# Side-chain substitutions in a minibinder against SecB

An arginine flanked by hydrophobic side chains marked the helical surface where a 94-residue minibinder met its target, the preprotein translocase subunit SecB. All structures and binding effects described here were computed, and none has been checked by experiment.

Target sequence: MKESYIQLISDRIKKFSFEFDDTLINEPFQPELKIEAIQKFKEKIANTPYNCILGLNIKLIFKKGRKHLLKLEMRIEGEFMGHPEMEEYEFRVLVINSGIINLFQIARAKILSISSQFGFTQPIYLPLMDITDFIKEEREKALKNLEE

Starting binder sequence: SFDHLLRLLEQQNEENLRNLDASEEADLRRARELYEASEGSDLSEEERREKYEAQKAAFRADYEAFANAIRENYELLKAHVERQQRKQEARERQ

Backbone model:
Amino acid sequence: MKESYIQLISDRIKKFSFEFDDTLINEPFQPELKIEAIQKFKEKIANTPYNCILGLNIKLIFKKGRKHLLKLEMRIEGEFMGHPEMEEYEFRVLVINSGIINLFQIARAKILSISSQFGFTQPIYLPLMDITDFIKEEREKALKNLEE
Amino acid sequence: SFDHLLRLLEQQNEENLRNLDASEEADLRRARELYEASEGSDLSEEERREKYEAQKAAFRADYEAFANAIRENYELLKAHVERQQRKQEARERQ
């Protein structure tokens, strides 16, 4: 862990809401996942670590017809630092790649923990998503912002 | 250099998979704790055990699928970086 070039320093929930219809408590269901990322890269100061704040906006929705039977929303942010000897291109590629994976897993654990307290007979956890395409899109944004 | 980035990507992939393994162990440990804490519930022992075994199976399947996604992402990103390296080498030869 100490030898890692990218380190997660802290994470926190910035927003959380959860509403559900009681009919779901004892029944299986498959929510739809909607996810966005936020990237805030700090200006590099010589001989100091790189710094980036990554965020995930997560929505889980289950509908029957027009009725929303479940709505869960979470915004989580993480502060990441990179070893000062990295090149900025390397930092941006690596922090997006690892940071999204780590934040997704942290958000998954938090959603599971919080939702378990509402009496559901099955855990509510984030569905698998196409993380490869998501990371590719975010990496491309991070590298375009470097060119400005 | 692209060689340096490729080494760092490999190290990061190994770390991501190790962290995922640790997360799975934590979730399985939590599932056991919830099962043990439910001992005085209105559920029969058979119902409690059935829920517990289903939860463990769901966790194991989910973590396996995510580990495969991490490996797939690494291979695609590695291939992308290798293509950029080859493009650079070709430009330097002209």
């Amino acid at each position: 862990m100490k030898e890692s070039y990218i380190q997660l320093i802290s994470d926190r929930i910035k927003k959380f809401s959860f509403e559900f219809d009681d009919t779901l408590i004892n029944e299986p269901f498959q929510p739809e996942l909607k996810i966005e990322a936020i990237q805030k890269f700090k200006e590099k100061i010589a001989n100091t670590p790189y710094n980036c704040i990554l965020g995930l906006n997560i929505k889980l929705i289950f509908k029957k017809g027009r009725k929303h039977l479940l709505k869960l929303e979470m915004r989580i942010e993480g502060e990441f630092m990179g070893h000062p000897e990295m090149e900025e291109y390397e930092f941006r590629v690596l922090v997006i790649n690892s940071g999204i994976i780590n934040l997704f897993q942290i958000a998954r654990a938090k959603i599971l923990s919080i939702s378990s307290q509402f009496g559901f007979t099955q855990p509510i956890y984030l569905p698998l998503m196409d993380i490869t395409d998501f990371i590719k899109e975010e990496r491309e944004k991070a590298l375009k912002n470097l060119e400005e | 250099s692209f060689d340096h980035l490729l080494r760092l990507l490999e190290q990061q992939n190994e770390e991501n998979l190790r962290n995922l393994d640790a997360s799975e162990e934590a979730d399985l440990r939590r599932a056991r704790e919830l099962y043990e804490a439910s001992e005085g519930s209105d559920l029969s022992e058979e119902e409690r055990r059935e829920k517990y075994e289903a939860q463990k199976a769901a966790f194991r399947a989910d973590y396996e699928a995510f580990a495969n996604a991490i490996r797939e992402n690494y291979e695609l990103l590695k291939a992308h970086v290798e293509r950029q390296q080859r493009k650079q080498e070709a430009r330097e030869r002209q």

In the starting model, that arginine, SecB Arg108, formed salt bridges with binder Asp27 and Asp62. The binder's first helix ran past target Glu90, Leu94 and Ser98, while its second covered target Ile101, Leu112 and Leu128. Both helices reached target Asn97.

1. The first variant, p.Phe59Ile/p.Phe66Ile, replaced two rings on helix 2. Binder Phe59 had rested on target Leu112, and Phe66 among target Ile101, Phe104, Gln105 and Ile131. Predicted binding was weaker than for the starting design, which remained the running best. Ile59 found target Tyr125, but Ile66 only grazed target Leu128. An underfilled hydrophobic patch at position 66 was a likely cause, although the two substitutions were not separated.

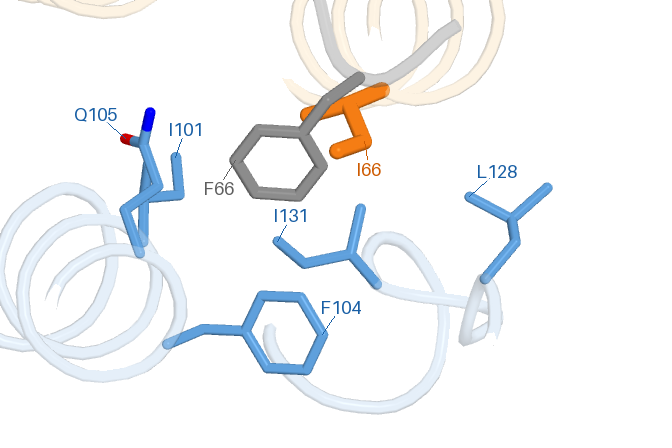
Binder p.Phe66Ile, with the old side chain in gray, the new one in orange, and target Ile101, Phe104, Gln105, Leu128 and Ile131 in blue. Only one of the repeated predictions is pictured each time, with dashes for its possible hydrogen bonds; only those that persist from model to model count as bonds in the text.

2. On helix 1, p.Leu8Met/p.Glu15Lys changed a leucine lying against target Tyr5 and Leu94 and a glutamate hydrogen-bonded to target Ser4. The variant underperformed in silico. Met8 kept the leucine's partners and added target Met86 and Glu90, whereas Lys15 lost the hydrogen bond. Binder His4 also lost its bond to target Glu90, so the polar losses may have outweighed the extra packing.

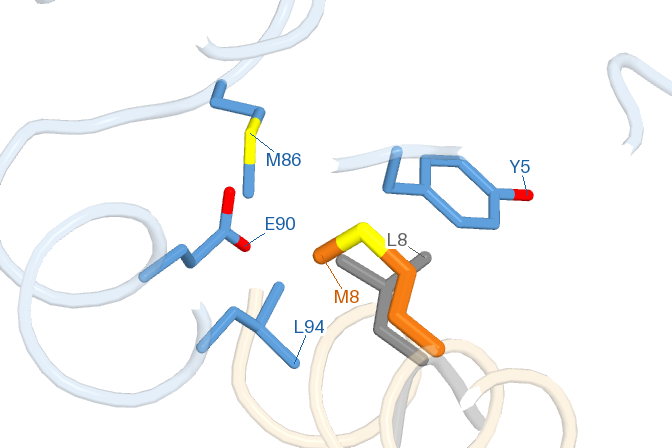
Binder p.Leu8Met beside target Tyr5, Met86, Glu90 and Leu94.

3. With p.Leu8Phe, the same leucine on target Tyr5 and Leu94 was replaced alone. The modelled interaction got weaker. The ring retained both partners, but the bond from binder His4 to target Glu90 disappeared, as did the contact of binder Leu76 with target Thr132. The methionine variant had shared these losses, suggesting that a longer or bulkier residue here disturbed the fit elsewhere.

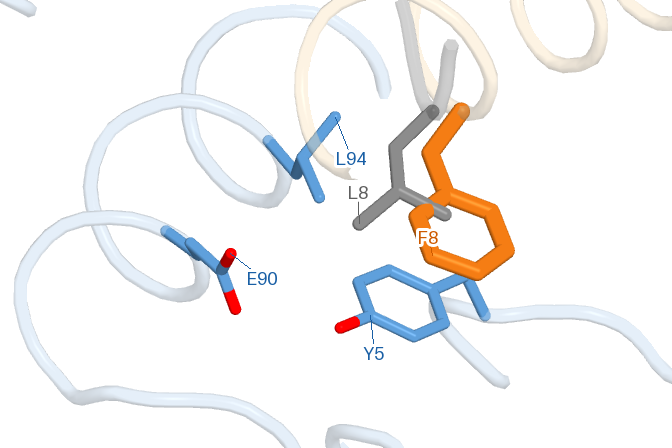
Binder p.Leu8Phe with target Tyr5, Glu90 and Leu94.

4. The substitution p.Asp27Thr removed the helix 1 carboxylate that paired with target Arg108. Predicted binding was about the same, and the starting design was retained. Thr27 lay against target Leu112 instead. That nonpolar contact may have offset the missing salt bridge, particularly with binder Asp62 still available to the arginine.

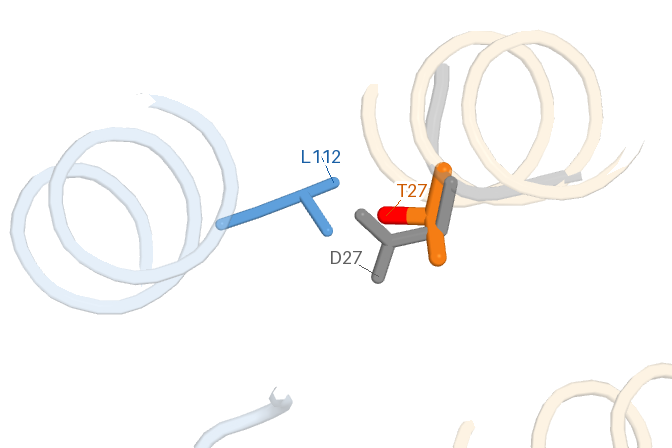
Binder p.Asp27Thr near target Leu112, with the old binder superimposed on the new pose.

5. In p.Phe66Tyr, a hydroxyl was added to the ring seated among target Ile101, Phe104, Gln105 and Ile131. The variant came out roughly level with the running best in silico and was not kept. Tyr66 held on to target Phe104 and Gln105 and exchanged the isoleucines for Leu128. The patch apparently accepted either aromatic ring, with no net benefit from the hydroxyl.

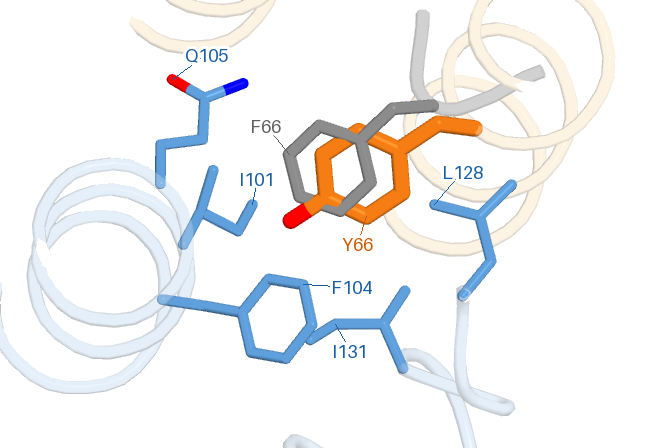
Binder p.Phe66Tyr among target Ile101, Phe104, Gln105, Leu128 and Ile131.

6. Near the binder's amino terminus, p.His4Arg replaced a histidine that touched and hydrogen-bonded to target Glu90. Predicted binding was stronger, and this variant became the running best. Arg4 formed a salt bridge with that glutamate, bonded to the backbone of target Glu85 and leaned on target Tyr5. Its long, reliably positive side chain probably suited this acidic corner better than a mostly neutral histidine, though contacts also shifted farther along the interface.

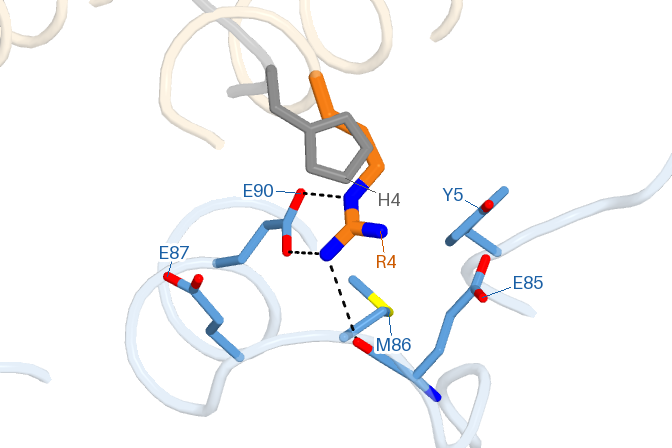
Binder p.His4Arg with target Tyr5, Glu85, Met86, Glu87 and Glu90.

7. On the Arg4 background, p.Leu9Val shortened a helix 1 side chain in contact with target Leu94. The modelled interaction was essentially unchanged, so the leucine stayed. Val9 scarcely reached its partner, which suggested that this particular contact contributed little.

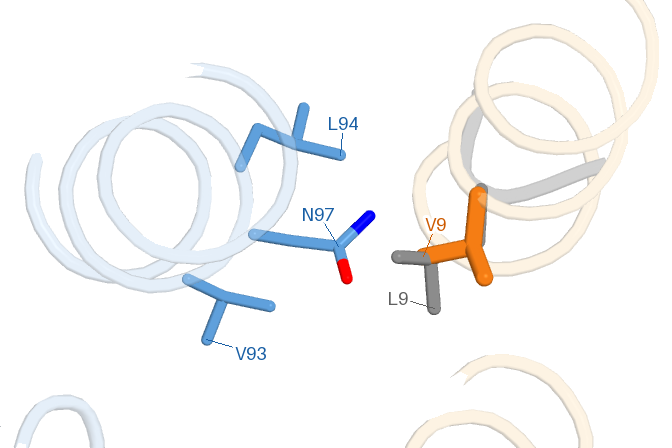
Binder p.Leu9Val facing target Val93, Leu94 and Asn97.

8. The pair p.Leu9Glu/p.Asn73Leu altered both helices. Binder Leu9 had touched target Leu94, while Asn73 had hydrogen-bonded to target Asn97 and rested against Thr132 and Ile135. Predicted binding was far weaker. Glu9 stayed on target Leu94 and made its own bond to Asn97, and Leu73 preserved the asparagine's packing without its hydrogen bond. Placing a charge against a hydrophobic surface and removing a polar partner could each have been costly, but their shares could not be assigned.

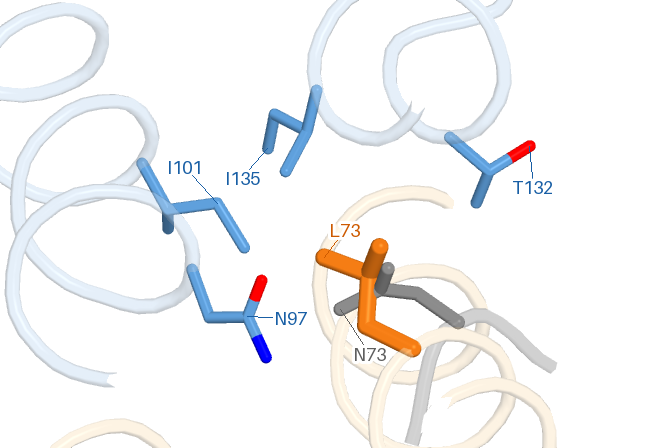
Binder p.Asn73Leu with target Asn97, Ile101, Thr132 and Ile135.

9. In p.Arg4Gln/p.His80Tyr, the arginine engaging target Tyr5, Glu85 and Glu90 was exchanged along with a helix 2 histidine that just brushed target Tyr89. This combination underperformed the running best in silico. Gln4 made only a hydrogen bond to target Glu90, and Tyr80 settled against target Arg139. Loss of the salt bridge was a plausible explanation, consistent with arginine's advantage over histidine, although the tyrosine may also have contributed.

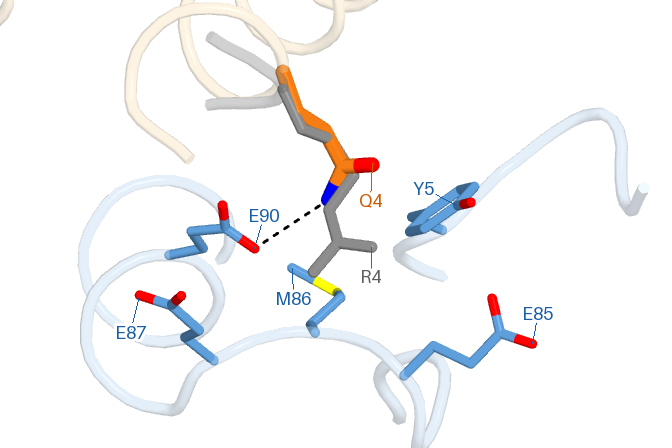
Binder p.Arg4Gln beside target Tyr5, Glu85, Met86, Glu87 and Glu90.

10. Next came p.Gln12Ile/p.Phe59Tyr. Binder Gln12, on helix 1, had lain over target Leu94 and Ser98, hydrogen-bonding to that leucine's backbone and to Asn97. Binder Phe59 by then contacted target Pro123 and Tyr125. The modelled interaction got weaker. Ile12 kept the packing but could not form the bonds, while Tyr59 kept its neighbours and added target Leu112. The missing amide seemed the likelier cause, though neither substitution was tried alone.

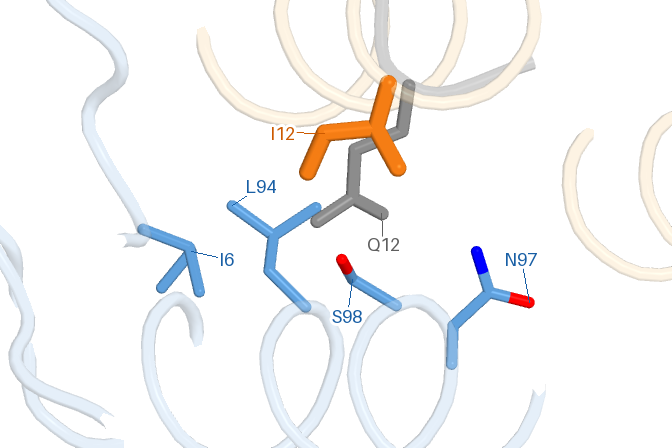
Binder p.Gln12Ile with target Ile6, Leu94, Asn97 and Ser98.

11. The single substitution p.Asn73Met returned to the asparagine that bonded to target Asn97 beside Thr132 and Ile135. Predicted binding was weaker. Met73 extended the packing to target Ile101 but gave up the hydrogen bond, and binder Asn16 lost touch with that isoleucine. Taken with the leucine variant, this suggested that hydrophobic contact was a poor replacement for a polar group at position 73.

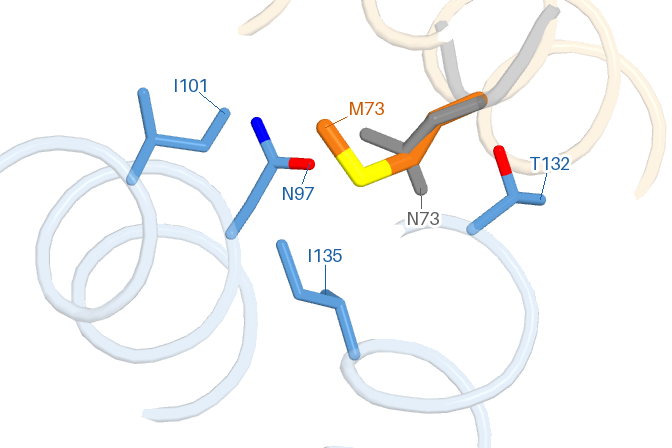
Binder p.Asn73Met among target Asn97, Ile101, Thr132 and Ile135.

12. With p.Arg18Gln, a positive charge on helix 1 was removed from the vicinity of target Lys2. In silico the difference was negligible, and the substitution was not carried forward. Gln18 had no persistent partner on SecB. Any repulsion between the original charges had probably been mild, as is common when flexible side chains can move apart.

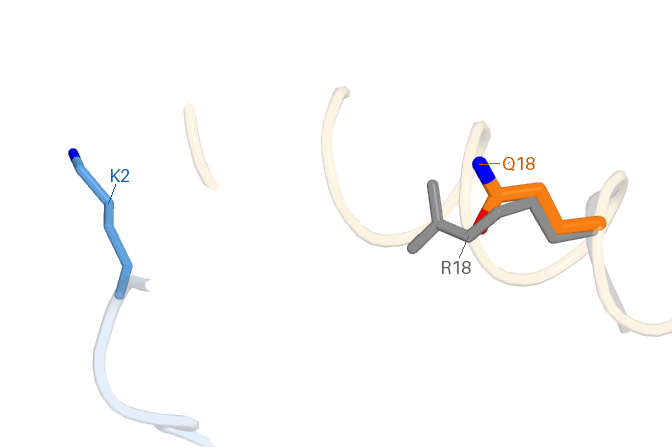
Binder p.Arg18Gln and target Lys2.

13. Along helix 2, p.Ala58Trp/p.Leu77Val enlarged an alanine that hardly reached target Tyr125 and trimmed a leucine touching target Val93, Asn97 and Arg139. The variant outperformed the running best in silico and took its place, so both substitutions joined Arg4. Trp58 spread over target Tyr125 and Pro127. Val77 let go of target Val93, which binder Leu9 now reached. A broad indole against tyrosine and proline rings offered an attractive explanation, but repacking around the valine could also have mattered.

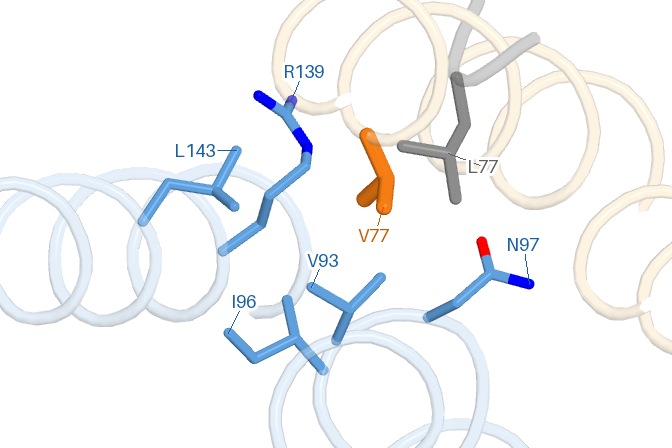
Binder p.Leu77Val with target Val93, Ile96, Asn97, Arg139 and Leu143.

14. The variant p.Lys51Ala/p.Asp62Gln neutralized two helix 2 residues. Binder Lys51 had only skimmed target Gln122. Asp62 had paired with target Arg108 and lain along the target loop from Pro127 to Met129, bonding to the backbone of Leu128 and Met129. Predicted binding hardly moved, and the running best stood. Ala51 made no lasting contact, while Gln62 lost the salt bridge but kept the backbone bonds. Those bonds may have mattered more than the charge.

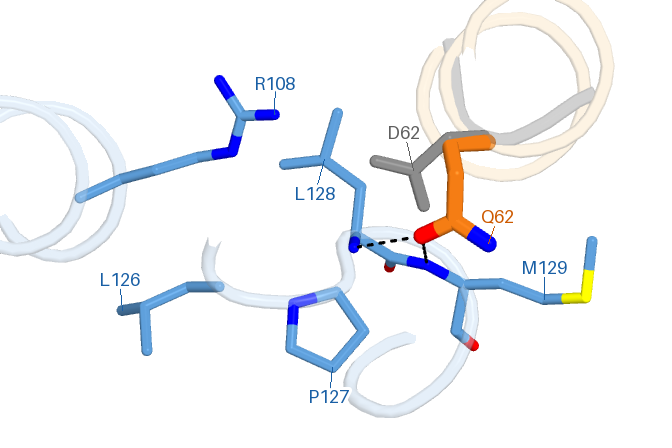
Binder p.Asp62Gln beside target Arg108, Leu126, Pro127, Leu128 and Met129.

15. In p.Leu8Tyr/p.Phe66Ile, the binder's leucine on target Leu94 was replaced together with the phenylalanine then surrounded by target Ile101, Gln105, Leu128, Ile131 and Ile135. The modelled interaction got much weaker. Tyr8 touched target Tyr5 and Leu94, but Ile66 made only glancing contacts. The binder shifted on SecB, and its Trp58 and Asp62 came away from target Pro127. Extra bulk at position 8 and a missing ring at 66 had each appeared in earlier underperforming variants, and their effects may have compounded.

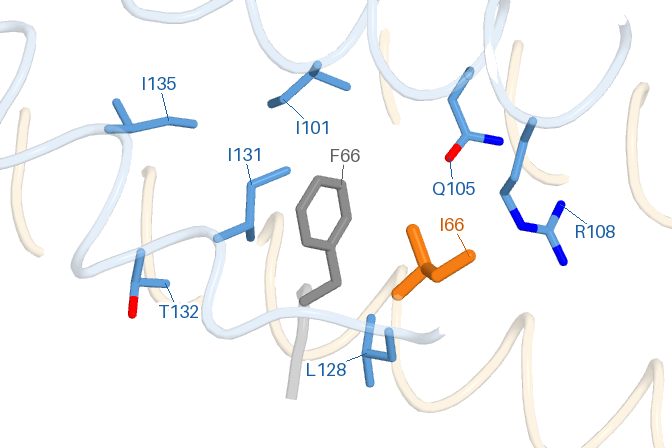
Binder p.Phe66Ile with target Ile101, Gln105, Arg108, Leu128, Ile131, Thr132 and Ile135.

16. The charge reversal p.Arg30Asp changed a helix 1 residue that rested on target Leu112 and hydrogen-bonded to Tyr125. Predicted binding was comparable to that of the running best, which was retained. Asp30 kept only a faint contact with target Tyr125. The contacts did not explain why the loss cost so little.

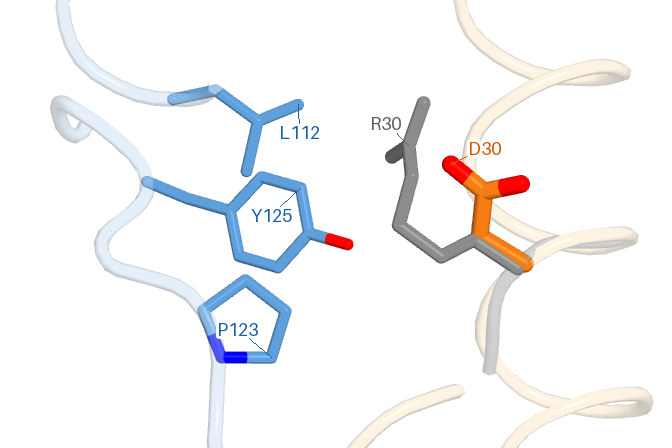
Binder p.Arg30Asp near target Leu112, Pro123 and Tyr125.

The best design overall was variant 13, carrying p.His4Arg/p.Ala58Trp/p.Leu77Val. Its predicted binding was far stronger than that of the starting design, and its interface was modelled with confidence.

Final binder sequence: SFDRLLRLLEQQNEENLRNLDASEEADLRRARELYEASEGSDLSEEERREKYEAQKAWFRADYEAFANAIRENYELVKAHVERQQRKQEARERQ

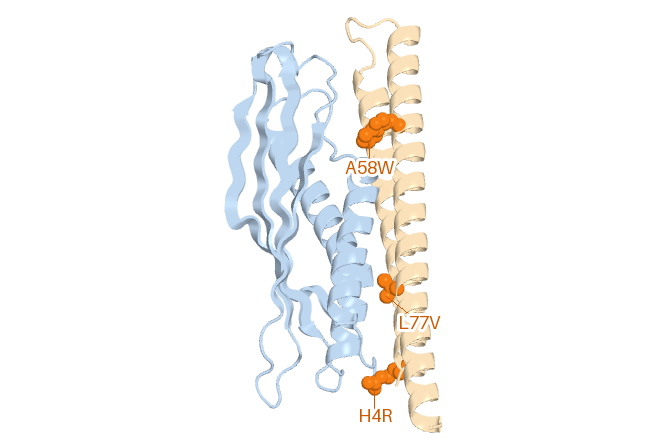
The whole final complex, with SecB in pale blue, the binder in pale orange, and the side chains from p.His4Arg/p.Ala58Trp/p.Leu77Val as orange spheres.

On helix 1, the predictions favored arginine at binder position 4, facing target Glu90, and leucine at position 8, against target Leu94. They also favored a hydrogen-bonding glutamine at 12, although that evidence came from a paired substitution. On helix 2, they favored an aromatic ring at 66 for the patch around target Gln105 and Leu128, and asparagine at 73 beside target Asn97. Tryptophan at 58, over target Tyr125 and Pro127, was favored in combination with valine at 77.

The models tolerated valine at binder position 9 and the changes of charge tried at 18, 27, 30, 51 and 62. Conspicuous as target Arg108 was, either of its salt bridges could be given up, though both were never removed together. The predictions argued against larger residues at 8 and hydrophobic ones at 73 and, from paired substitutions only, against isoleucine at 12 or 66, glutamine at 4 and glutamate at 9. Overall, they favored a binder that covered SecB's hydrophobic patch and loop with aromatic rings, kept amides near target Asn97, and met target Glu90 with a positive charge.